The target is a thioredoxin family protein from Priestia megaterium, or possibly one domain of it. Its site is a surface made up of helices and the neighbouring strands and loops, and the binder is a 90-residue miniprotein with three helices and a long loop. All structures and binding effects described here are computed, and none is measured.

Target sequence: MINITVFTQNNCRNCAPVKLYLNDITPTLENVEFKYVNLDEVLPEVKESYKAKHRLMAAPTILFFRNEHEMARTSGITAIDDFLDCLEYARNAK

Starting binder sequence: SESEEDRQLIRMLEGYSIEDLEDMIDYFEALLNGNYWYPPWQGPPDFPPPSEEFREMRRERRPERREKLRRFWERVKEVYERKKKEKEER

The predicted pose of the binder on its target:
């Protein structure tokens, strides 16, 4: 099981195309669980906690977790170019 | 001919605003033109970097992934132009 968290924010020109891509491929993915978090839709203290805990520096940012451990991430304009490779890495890395 | 996957993509695109569709066109065009630097691997700081084999696989598969993005670009433009025409005709 890989847990995938997608962080977005308002006024994020790259967020819509990334969501489109992810929604299109999701039905073909096995043993993944998605969580979408718009940082502008949570309480400010929650937003700062996410940014501090995960070192979020760009939007969108996609984190790949296995057993609650971050295995990989991709972000920004290239987020979807690397998505499937990050997922494969997260599944197979030690 | 039009596949079921394409019909599903078009249905998803109908739910996006004209502004979102414009951003999508710009995004996919930038990716297809290859006019930006790819960031280095961004895993956790104390996690070992990916193997050279993984990095090579990523480089080798990138053109194929980019070609699949053309499908998105074409469908986004199709829906955008239709919505824009409909807005102008109201």
């Amino acid at each position: 099981m890989i847990n995938i968290t997608v962080f977005t924010q308002n006024n994020c020109r790259n967020c819509a195309p990334v969501k489109l891509y992810l929604n299109d491929i999701t039905p073909t993915l096995e043993n993944v669980e998605f969580k979408y978090v718009n940082l502008d839709e949570v309480l400010p203290e929650v937003k700062e906690s996410y940014k501090a805990k995960h070192r979020l520096m760009a939007a969108p940012t996609i984190l790949f977790f296995r057993n609650e451990h971050e295995m990989a991430r991709t972000s920004g304009i290239t987020a979807i170019d690397d998505f499937l490779d990050c997922l494969e890495y997260a599944r197979n890395a030690k | 001919s039009e596949s079921e996957e394409d019909r599903q993509l078009i249905r998803m695109l109908e739910g996006y605003s004209i502004e979102d569709l414009e951003d999508m066109i710009d995004y996919f065009e930038a990716l297809l033109n290859g006019n930006y630097w790819y960031p280095p691997w961004q895993g956790p700081p104390d996690f070992p970097p990916p193997s050279e084999e993984f990095r090579e696989m990523r480089r080798e598969r990138r053109p194929e992934r980019r070609e699949k993005l053309r499908r998105f670009w074409e469908r986004v433009k199709e829906v955008y132009e239709r919505k824009k025409k409909e807005k102008e005709e109201r």

Each mutant is compared with the baseline, the best design so far. Replacements are always in the binder, and target residues are marked as such.

The first mutant is Y27→D/Y36→W. Y27, in helix 2, lies against target N14, P17, V18, I77 and I80 and hydrogen-bonds to the I77 backbone. Y36, in the long loop, touches target I77 and T78 and hydrogen-bonds to D81. For this binder, the pair is predicted to hinder binding severely. No reliable pose emerges, plausibly because a short, charged aspartate cannot fill the largely nonpolar site of Y27.

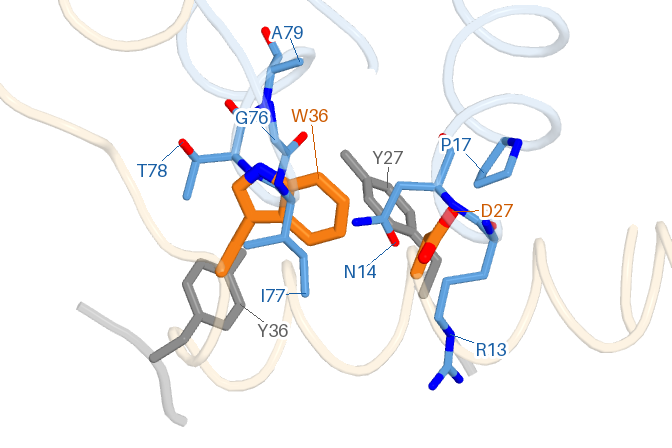
Y27→D/Y36→W laid onto the baseline pose near target P17, I77 and T78, with old side chains gray, new ones orange and target residues blue. These views use one predicted model apiece and draw its polar contacts as dashes; the description keeps to bonds found in a majority of the models.

Given Y27→H/Y36→E, which replaces the same tyrosines, the mutant is expected to fall far short of the baseline. Its pose is again uncertain. Histidine is smaller and more polar than tyrosine, and glutamate may repel target D81. At least one tyrosine seems important, although neither is tested alone.

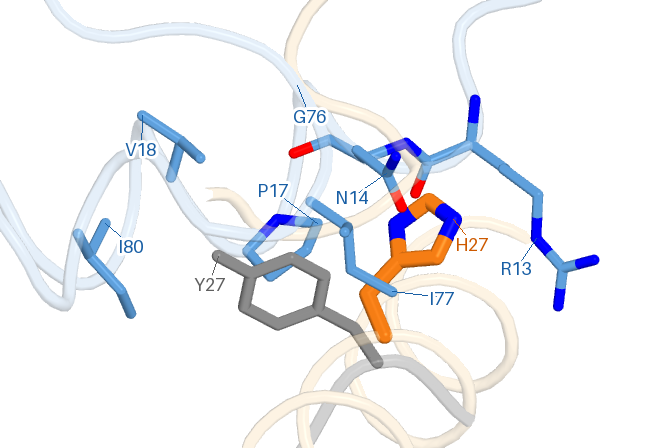
Y27→H laid onto the baseline pose near target N14, P17, I77 and I80.

In M12→F/L31→F, the original M12 of helix 1 rests on target N23 and D24, and L31 of helix 2 on target I80. The predicted effect is strongly unfavorable. The complex cannot be placed with confidence, perhaps because one or both rigid rings crowd the interface.

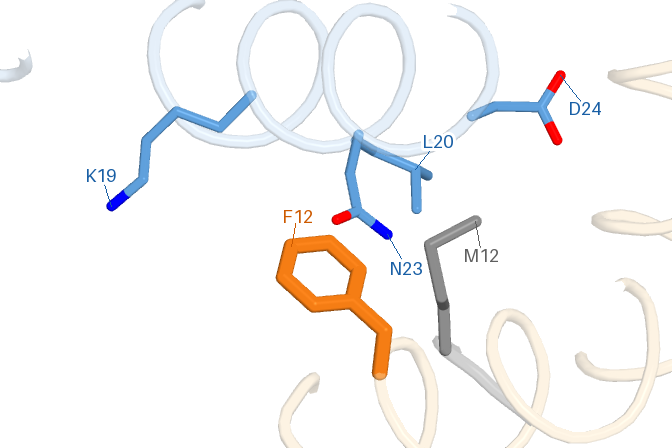
M12→F beside target L20, N23 and D24.

L69→A/F72→L shrinks two residues of helix 3, of which L69 contacts target I80 and F72 covers target L20, Y21 and D24. This mutant is predicted to bind about as strongly as the baseline, and is not kept. A69 has no stable contact, while L72 retains target Y21 and D24, suggesting that neither original side chain is indispensable.

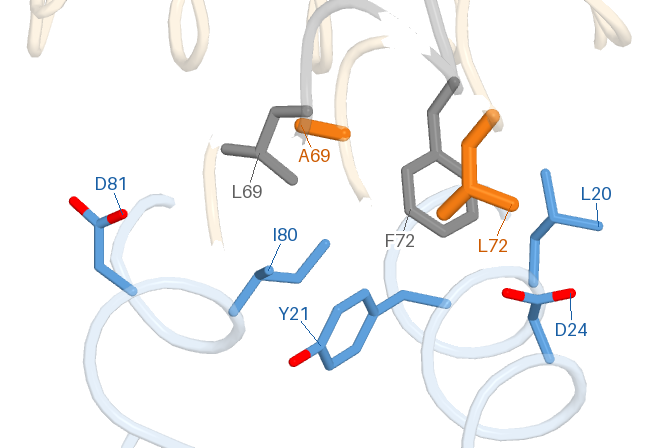
L69→A/F72→L near target L20, Y21, D24 and I80.

E4→P/M12→L/V76→A alters M12, on target N23 and D24, along with E4 in helix 1, which has no lasting contact, and V76 in helix 3, which grazes target L20. Together the replacements help predicted binding, and the mutant becomes the baseline. L12 adds target L20 to its contacts, and binder Y16 now meets target A16 and L20. Better nonpolar packing is a likely cause, though P4 and A76 could contribute without steadily touching the target.

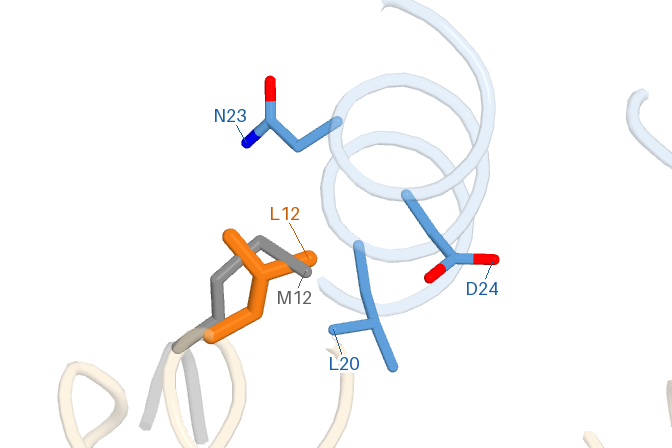
M12→L beside target L20, N23 and D24.

L69→F/R82→F changes two helix 3 residues, L69 on target I80 and R82, which makes no steady contact. The mutant is expected to roughly equal the baseline, which stands. F69 reaches target Y21, I80 and D81, F82 stays out of the interface, and some contacts elsewhere lapse. With both alanine and phenylalanine tolerated, position 69 appears permissive.

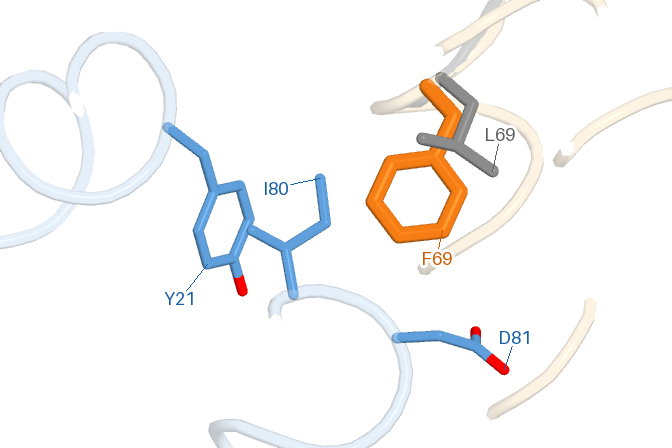
L69→F beside target Y21, I80 and D81.

Y16→F/W41→Y involves two loop residues. Y16 lies on target A16 and L20 and hydrogen-bonds to the L20 backbone, whereas W41 has no persistent contact in this baseline. The computed effect is favorable, and both replacements are carried forward. F16 keeps the packing without the hydrogen bond, and Y41 makes no steady contact here. A plain ring may suit this nonpolar patch, but the contacts do not clearly explain the gain.

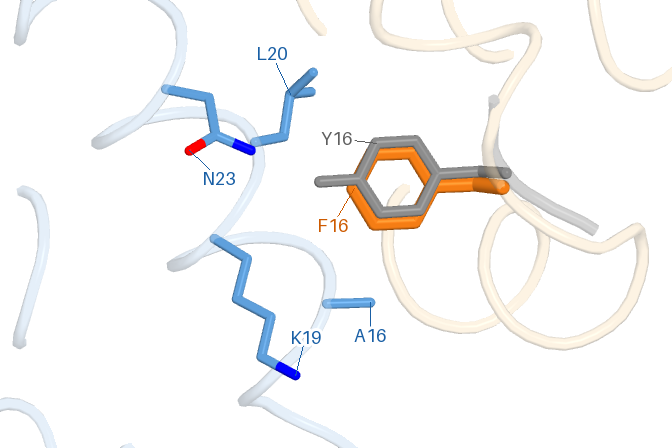
Y16→F near target A16, K19, L20 and N23.

In L9→K/P48→I/R58→Q, L9 of helix 1 contacts target L20, P48 in the loop brushes target Y89, and R58 of helix 3 forms a salt bridge with target D82. Modelled binding is weaker than the baseline's. K9 pairs with target D24, I48 loses contact, and Q58 only skims target D85. The new salt bridge apparently does not repay the lost packing and charge pairing.

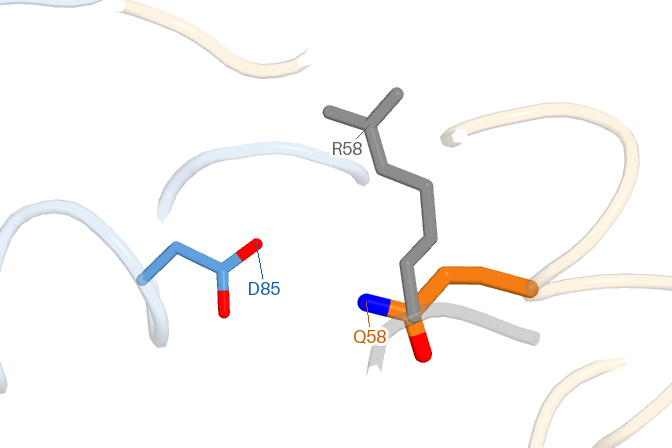
R58→Q near target D85, with the old binder laid onto the new pose.

L12→I/M24→F replaces L12, on target L20, N23 and D24, and M24 of helix 2, on target A16, P17 and L20. The pair greatly hinders predicted binding. F24 keeps the same partners, but I12 scarcely reaches target L20, and binder L13 and F16 lose contacts. Isoleucine's branch near the backbone, or the bulk of F24, may disturb this closely fitted cluster.

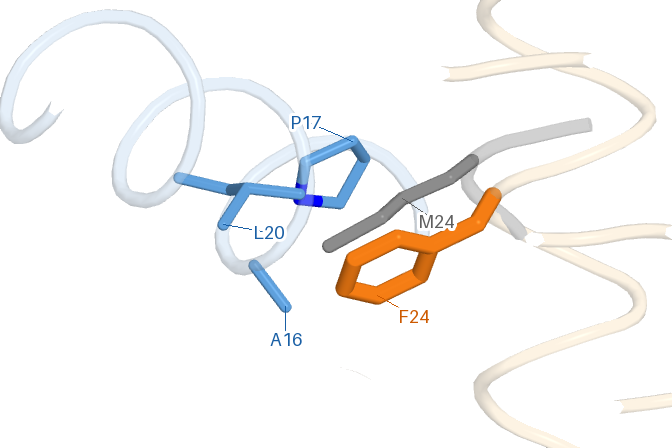
M24→F against target A16, P17 and L20.

Y38→F/F72→T alters Y38, a loop residue on target T78, and F72, on target L20, Y21 and D24. This mutant is expected to fall well below the baseline. F38 loses its contact and T72 only grazes target L20. Threonine may be too short and polar for a position that tolerates leucine, although the missing hydroxyl at 38 could also matter.

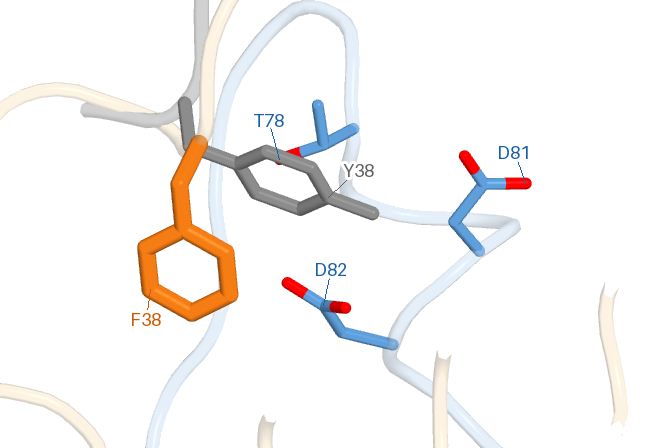
Y38→F near target T78, D81 and D82.

E60→R/F72→M again replaces the ring over target L20, Y21 and D24, together with E60, a helix 3 residue without steady contact. The predicted effect is favorable, making this the new baseline. M72 touches only target Y21, R60 makes no steady contact, and binder R58 gains packing on target D85. Flexible methionine may fit more easily, or the charge reversal may complement the acidic target surface.

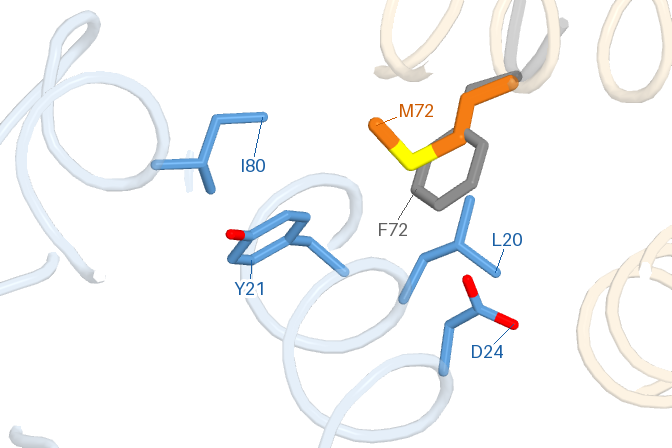
F72→M near target L20, Y21, D24 and I80.

R58→N/K68→W removes two positive charges from helix 3. R58 pairs with target D82 and D85, while K68 lies on target Y21 and pairs with D24. The mutant is predicted to bind far more weakly than the baseline. N58 still touches target D85, and W68 contacts target Y21 and I80 and hydrogen-bonds to D24. These neutral contacts are probably poor substitutes for the salt bridges.

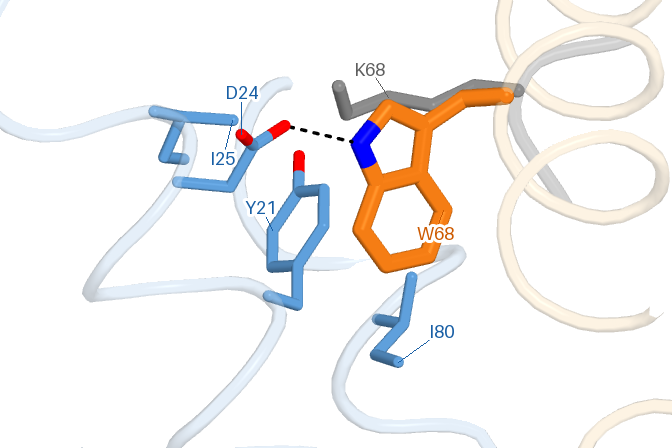
K68→W among target Y21, D24, I25 and I80.

Y41→E/F47→L concerns the long loop, where Y41 now rests on target R73 and F47 on target A72, D85, C86 and Y89. For this binder, the replacements hinder computed binding. E41 just brushes target S75 and forms no salt bridge with R73, while L47 loses steady contact. Broad aromatic faces may be what holds the loop against the target.

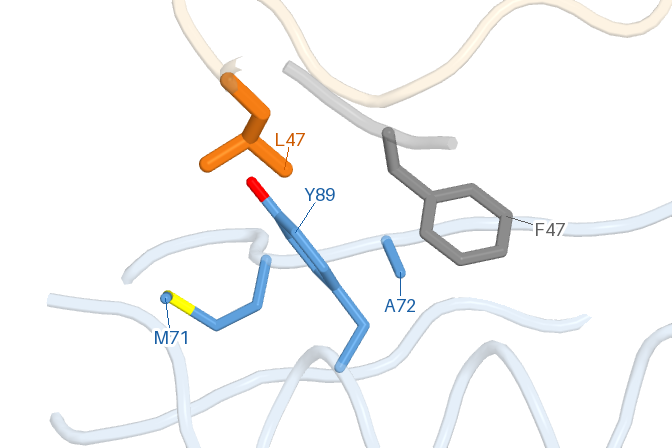
F47→L near target M71, A72 and Y89, with the old binder laid onto the new pose.

In D26→N/L31→G, both in helix 2, D26 lightly touches target R13 and L31 now contacts target I77. The mutant is expected to fall short of the baseline. Neither new residue holds a contact, and binder Y27 loses its hydrogen bond to the target I80 backbone. Glycine removes packing and may loosen the helix, while asparagine gives up any charge attraction to target R13.

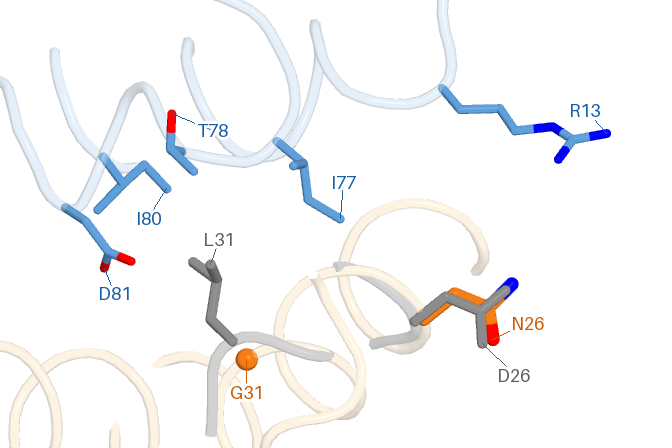
D26→N/L31→G near target R13, I77 and I80.

L9→Y/R65→M replaces L9, on target L20, and R65 of helix 3, which lies against target D81, hydrogen-bonds to its backbone and forms a salt bridge with D85. The modelled effect is unfavorable. Y9 shifts to target D24, and M65 to target Y21 and I80. Both leave their original partners, which probably costs more than the new packing returns.

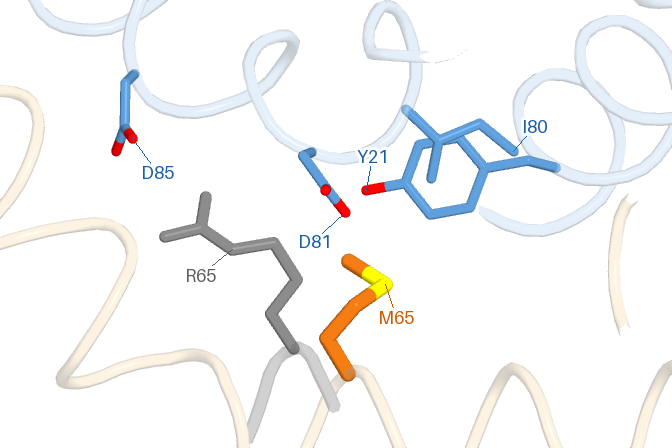
R65→M near target Y21, I80, D81 and D85.

R58→Y/R61→A changes two arginines of helix 3, R58 paired with target D82 and D85, and R61 with target D85 and E88. Predicted binding is weaker than the baseline's. Y58 touches target D81 and hydrogen-bonds to its backbone, while A61 has no stable contact. Lost charge complementarity is the likely reason, consistent with the other mutants lacking R58.

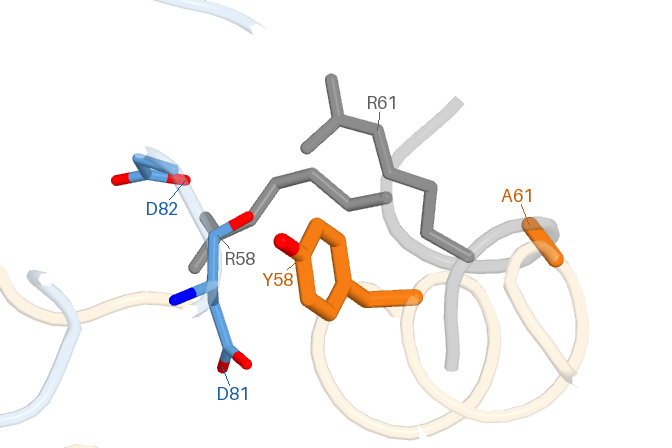
R58→Y/R61→A near target D81 and D82, with the old binder laid onto the new pose.

F16→W/L31→K alters F16, on target A16 and L20, and L31, on target I77. The pair hinders predicted binding. W16 trades target L20 for K19, and K31 hydrogen-bonds to the target I77 backbone and pairs with D81. These polar gains seem not to offset the lost nonpolar packing.

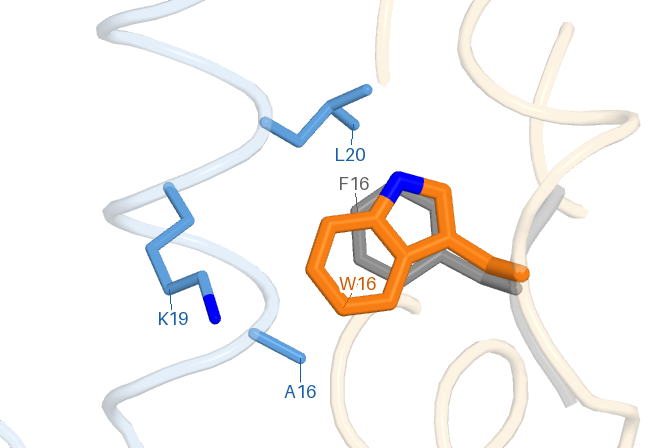
F16→W beside target A16, K19 and L20.

The best design overall carries E4→P/M12→L/Y16→F/W41→Y/E60→R/F72→M/V76→A. It has a confidently modelled interface and is predicted to bind far better than the starting binder.

Final binder sequence: SESPEDRQLIRLLEGFSIEDLEDMIDYFEALLNGNYWYPPYQGPPDFPPPSEEFREMRRRRRPERREKLRRMWERAKEVYERKKKEKEER

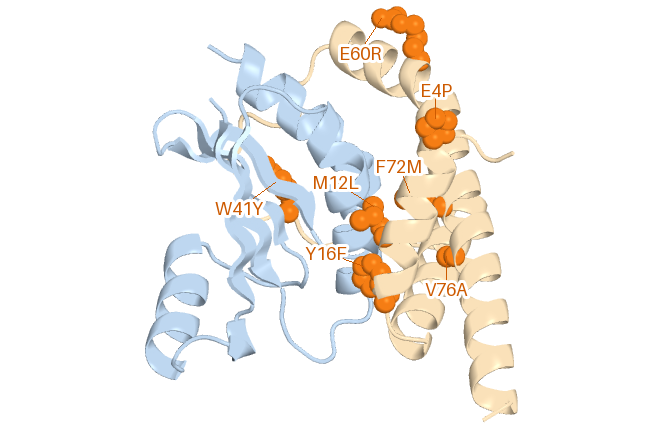
The final complex, with the target pale blue, the binder pale orange and side chains that differ from the start as orange spheres.

Because the replacements come in groups, the preferences of single positions remain inferences. The predictions favor closely fitted nonpolar side chains over target A16, P17 and L20, supplied by binder L9, L12, L13, F16, M24 and F28. Around target I77, T78 and I80, they favor tyrosines at binder positions 27, 36 and 38 and leucine at 31, with Y27 providing both packing and backbone hydrogen bonds. The long loop does best with aromatic residues at 41 and 47, facing target R73 and Y89 respectively.

The acidic parts of the target call for long, positive side chains, namely binder R58, R61 and R65 opposite target D81, D82, D85 and E88, and K68 opposite target D24. Position 72 accommodates methionine, leucine or phenylalanine against target Y21, and position 69 is tolerant. The predictions weigh against neutralizing the basic residues, adding bulk to the nonpolar cluster, shrinking the aromatic anchors, or exchanging established packing for a new polar contact.